The starting design was an 84-residue minibinder modelled against an RbsD/FucU family protein from Actinomycetes, with its strands and adjoining loops laid across helices and loops of the target.

Target sequence: MLKGIDPLLGPDLLRWLAEMGHGDVLCIADRNFPSYGRGQERVWQMNGVGAPQALAAVLTLFPVDTFVPEPLAHMLTDDGTDGPALADVRRVVDEAEGREVGARGVERVPHFYDEAARAYCTIRTSEVRPYSCYLLTKGTVA

Starting binder sequence: DDEFWDLLEEVVEEEGYDLSDEEMEELREIYDEYKDEIEEYEEGDRTFYLLGADDFSELLGAKNVIFIFVYEDGEWRAYQLASR

Binder Leu81 rested against target Leu14, Leu17, Ala18 and Leu61, and binder Leu50, Ile66 and Ile68 extended this hydrophobic contact. On one side, binder Arg46, Phe48 and Glu72 faced the target helix bearing Pro11, Asp12 and Arg15. On the other, binder Tyr17, Ala82 and Arg84 met the target's C-terminal tail.

All structures and changes in binding were predicted by computation, and none was checked experimentally. Each mutant was compared with the parent sequence, meaning the best design at that point.

The binder with Phe48Met was predicted to bind more avidly than the parent sequence. Phe48, on the second strand, had touched target Pro11 and Arg15. Methionine kept both contacts and also reached target Leu14, suggesting that a flexible chain fitted this helix better than a rigid ring. The replacement was carried forward.

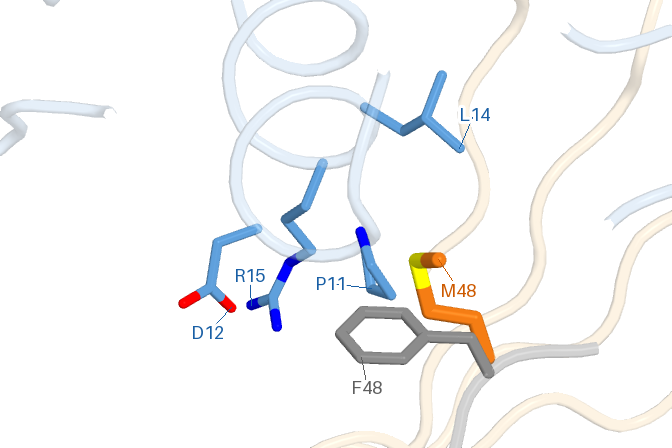
Phe48Met beside target Pro11, Asp12, Leu14 and Arg15, with the old side chain in gray, the new one in orange and target residues in blue. Dashes in these pictures mark polar contacts in a single prediction; only those that persist from model to model count as bonds in the text.

For predicted binding, Ile66Leu was essentially inconsequential. Either isomer at this third-strand position lay against target Ile5 and Leu61, consistent with an even exchange of hydrophobic surface. The parent sequence was retained.

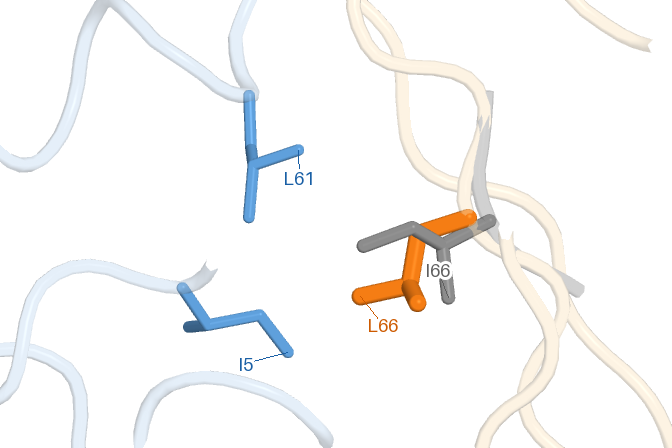
Ile66Leu beside target Ile5 and Leu61.

Mutant Leu81Ile showed a large loss in computed affinity. On the fourth strand, isoleucine still met target Leu17, Ala18 and Leu61 but no longer reached Leu14. Branching closer to the backbone probably left this hydrophobic patch less well filled, and Leu81 was kept.

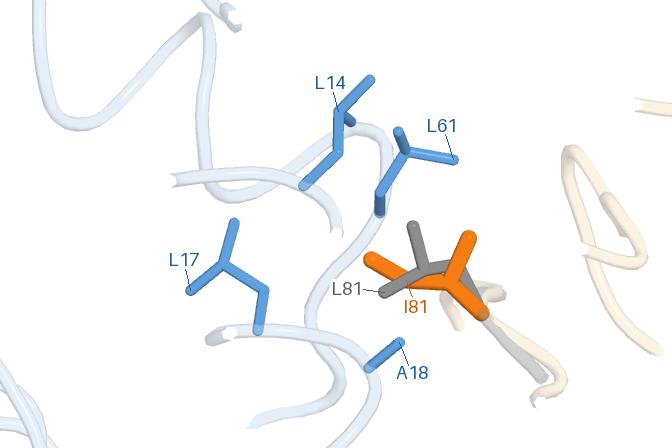
Leu81Ile with target Leu14, Leu17, Ala18 and Leu61.

Tyr17Asp, when modelled in the parent sequence, seemed strongly unfavorable to binding. The loop tyrosine had covered target Val141 and Ala142, whereas aspartate made no lasting contact. A short, charged side chain was presumably a poor substitute for a ring against this nonpolar tail, and the mutant was discarded.

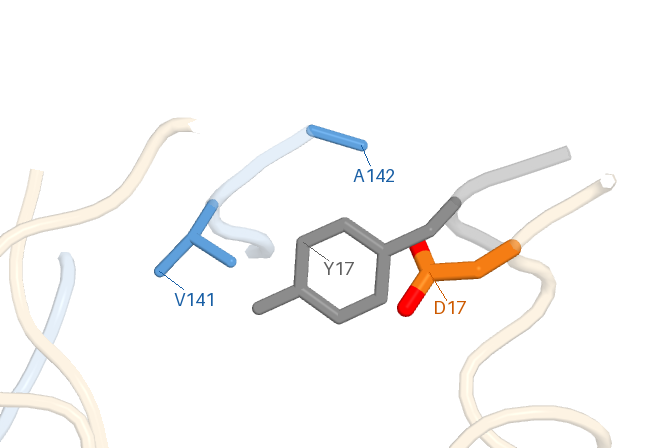
Tyr17Asp with target Val141 and Ala142.

The binder with Glu43Asp was expected to bind about as avidly as the parent sequence. Both loop residues touched target Pro11, and the shorter aspartate left a negative charge near target Asp12. Shortening the acid apparently offered nothing new, and Glu43 stayed.

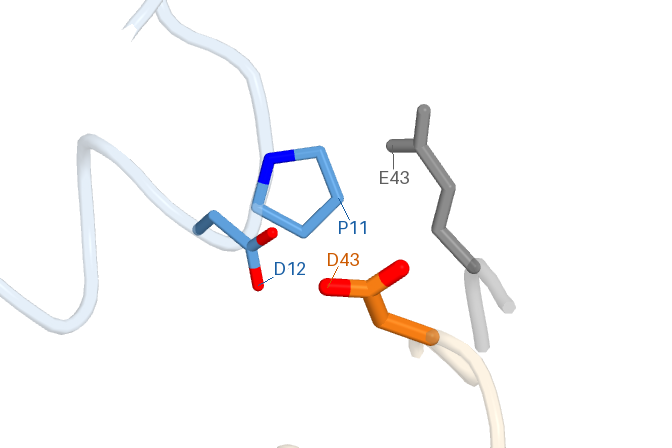
Glu43Asp near target Pro11 and Asp12.

For modelled binding, Asn64Tyr was harmful. The loop asparagine had hydrogen-bonded to the backbone of target Thr60. Tyrosine bonded instead to the backbone of target Lys3 and leaned on Lys3 and Leu61. These additions seemingly did not compensate for the original bond, and the replacement was dropped.

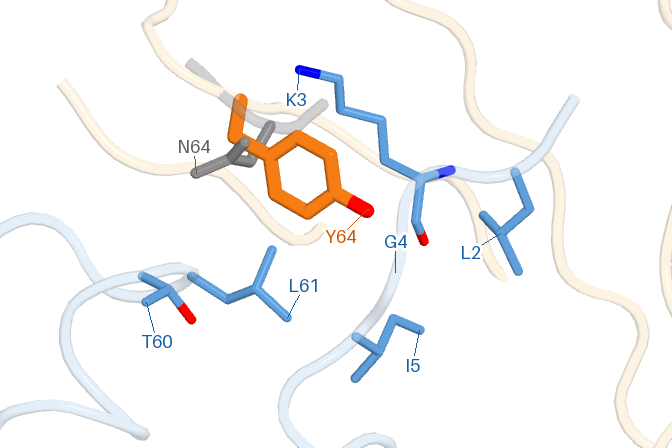
Asn64Tyr with target residues including Lys3, Thr60 and Leu61.

Mutant Arg84Trp gave a large drop in predicted affinity. In the parent sequence, the terminal arginine hydrogen-bonded to the backbone of target Thr140. Tryptophan gave up that bond, formed one to target Glu97 and spread over Pro63, Glu97, Thr140 and Val141. The backbone bond, or a positive charge near Glu97, may have mattered more than added surface. Arg84 was kept.

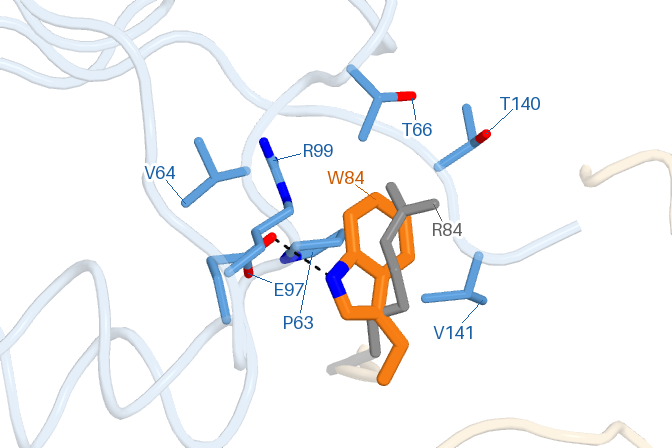
Arg84Trp with target residues including Pro63, Glu97, Thr140 and Val141.

Placed in the parent sequence, Gln80Leu appeared highly unfavorable to computed binding. The fourth-strand glutamine had only grazed target Ala18, Lys138 and Val141, and leucine held no consistent contact. So small a change in contacts did not explain the size of the loss. Gln80 remained.

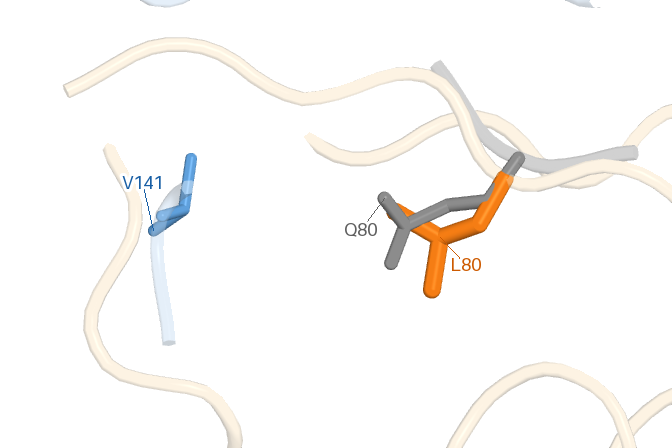
Gln80Leu near target Val141.

The binder with Arg46Tyr was predicted to hold the target more tightly than the parent sequence did. The loop arginine had formed a salt bridge with target Asp12 but also sat near the positive charge of target Arg15. Tyrosine hydrogen-bonded to Asp12 and lay against Arg15, probably relieving repulsion while preserving a polar link. It joined Met48 in the parent sequence.

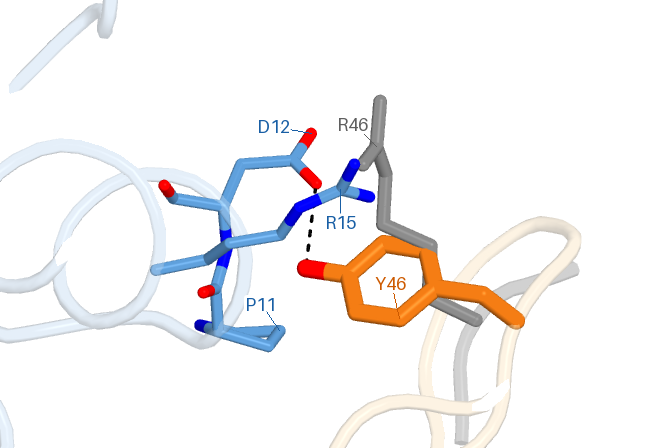
Arg46Tyr with target Pro11, Asp12 and Arg15.

For predicted binding, Met48Tyr was detrimental. Methionine touched target Pro11 in this parent, and tyrosine did likewise while adding a hydrogen bond to the Pro11 backbone. However, binder Ile68 lost its contact with target Leu14, suggesting that the ring disturbed neighboring packing. Met48 was retained.

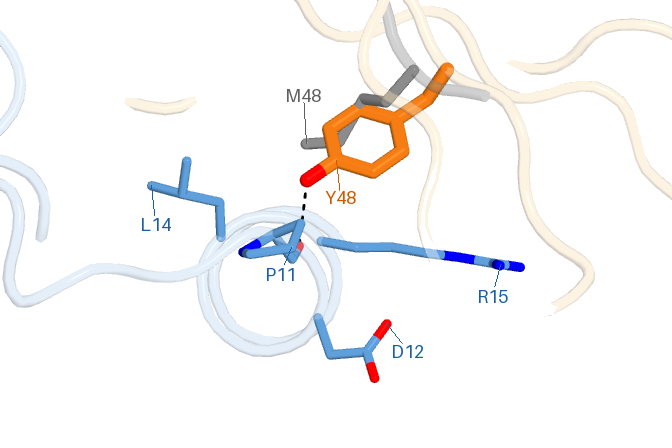
Met48Tyr with target Pro11, Asp12, Leu14 and Arg15.

Mutant Ile66Leu, now made in the parent containing Tyr46, showed a gain in computed affinity. Leucine again met the same target residues as isoleucine, Ile5 and Leu61, so the contacts did not reveal why a previously neutral replacement helped. Its effect may have depended on the surrounding sequence. Leu66 was carried forward.

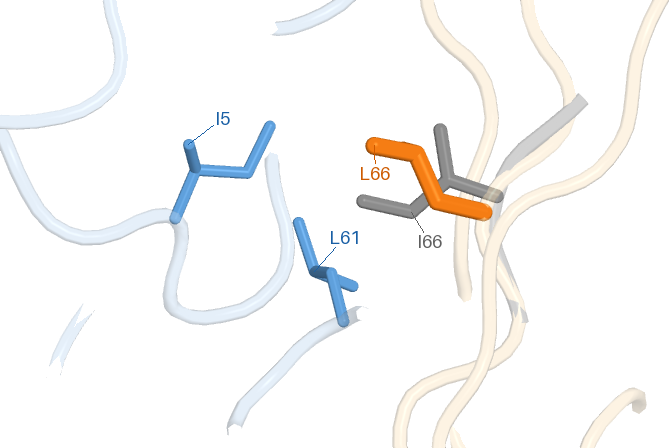
Ile66Leu with target Ile5 and Leu61.

Met48Tyr, when modelled in the parent that now carried Leu66, seemed strongly unfavorable to binding. Tyrosine preserved methionine's contacts with target Pro11 and Arg15 and hydrogen-bonded to target Asp12. Meanwhile, binder Tyr46 lost its own bond to Asp12, and binder Val70 lost touch with Arg15. The two tyrosines may have competed for one partner, with the ring again unsettling its neighbors. Methionine stayed.

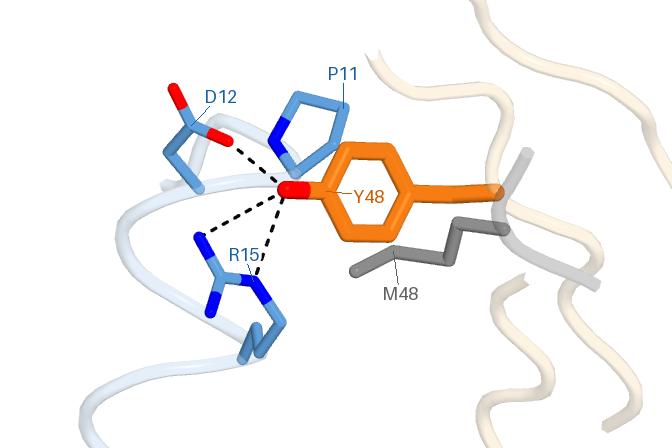
Met48Tyr with target Pro11, Asp12 and Arg15.

The binder with Asp36Gly was expected to bind about as well as the parent sequence. Neither residue at this loop position made sustained contact with the target, which probably accounted for the indifference. The replacement was not adopted.

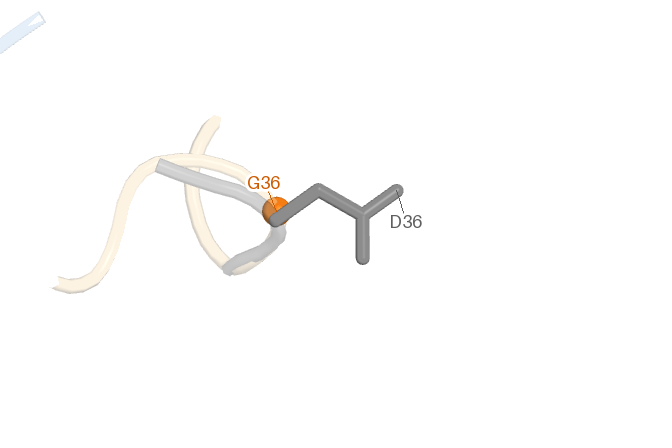
Asp36Gly, with no target residue close enough to be drawn.

For computed binding, Leu81Phe was very harmful. Phenylalanine touched target Leu14, Leu17, Ala18 and Leu61, as leucine had, but the hydrogen bonds from binder Ala82 and Ser83 to the backbone of target Phe62 and Thr60 disappeared. The larger ring probably pushed the adjoining segment out of position, and the mutant was set aside.

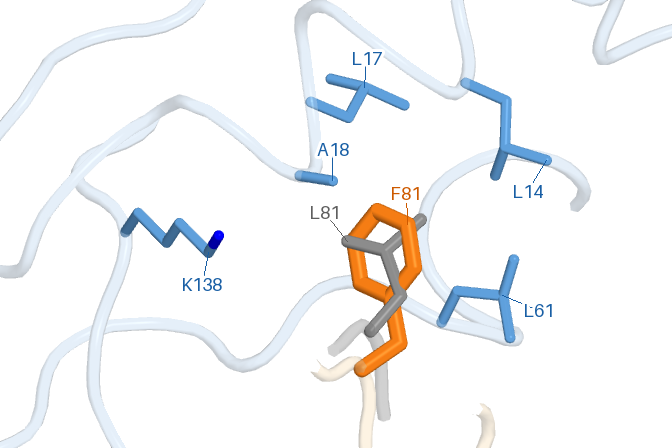
Leu81Phe with target Leu14, Leu17, Ala18, Leu61 and Lys138.

Mutant Leu50Ile showed no appreciable change in predicted affinity. This second-strand side chain shifted from target Leu2 to Ile5, apparently trading one hydrophobic contact for a comparable one. Leu50 was retained.

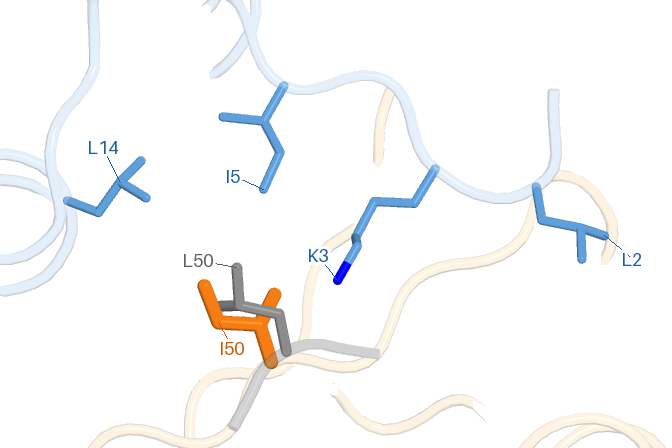
Leu50Ile with target Leu2, Lys3, Ile5 and Leu14.

Introduced into the parent sequence, Leu81Arg appeared severely unfavorable to modelled binding. The mutant could not be placed reliably on the target, so its contacts were unknown. Burying a charge where leucine had met target Leu14, Leu17, Ala18 and Leu61 would probably have been costly. The parent sequence was unchanged.

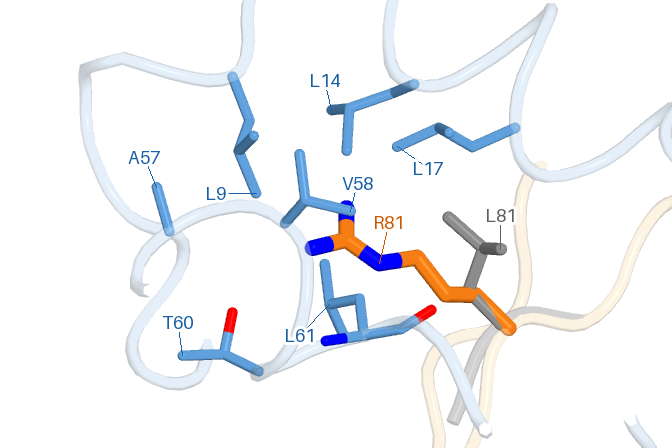
Leu81Arg laid onto the earlier design's pose, with target residues including Leu14, Leu17 and Leu61.

The best design overall combined Phe48Met, Arg46Tyr and Ile66Leu. It was predicted to bind far better than the starting design, and its interface was modelled with confidence.

Final binder sequence: DDEFWDLLEEVVEEEGYDLSDEEMEELREIYDEYKDEIEEYEEGDYTMYLLGADDFSELLGAKNVLFIFVYEDGEWRAYQLASR

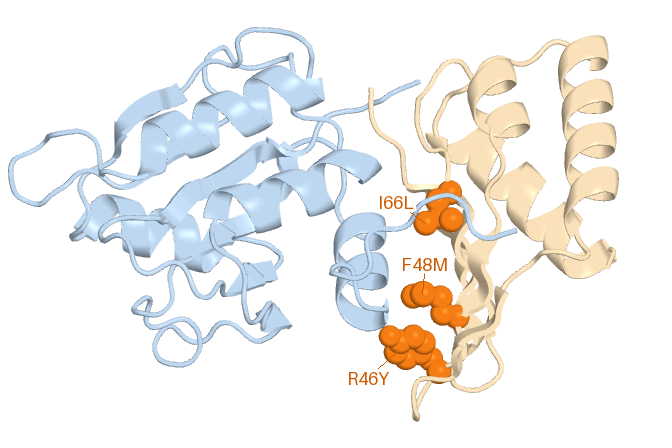
The whole final complex, with the target in pale blue, the binder in pale orange and side chains that differ from the start as orange spheres.

Taken together, the predictions favored a binder with closely fitted aliphatic side chains against the target's hydrophobic surface. Leucine at binder position 81 suited target Leu14, Leu17, Ala18 and Leu61 far better than the β-branched, aromatic or charged alternatives tried. Leucine was also preferred at position 66, though only in the parent containing Tyr46, while position 50 accepted either leucine or isoleucine. Opposite target Pro11, Asp12 and Arg15, the favored pairing was a flexible methionine at position 48 and an uncharged, hydrogen-bonding tyrosine at position 46.

Around this core, the predictions favored keeping binder Tyr17 against the target's nonpolar tail, along with the hydrogen bonds from binder Asn64, Ala82, Ser83 and Arg84 to the target backbone. Gln80 was also worth keeping, for reasons that remained unclear. They disfavored an aromatic ring at position 48, a positive charge beside target Arg15, a short acid at position 17, and bulky replacements at positions 64, 81 and 84 that came at the expense of hydrogen bonds to the target backbone.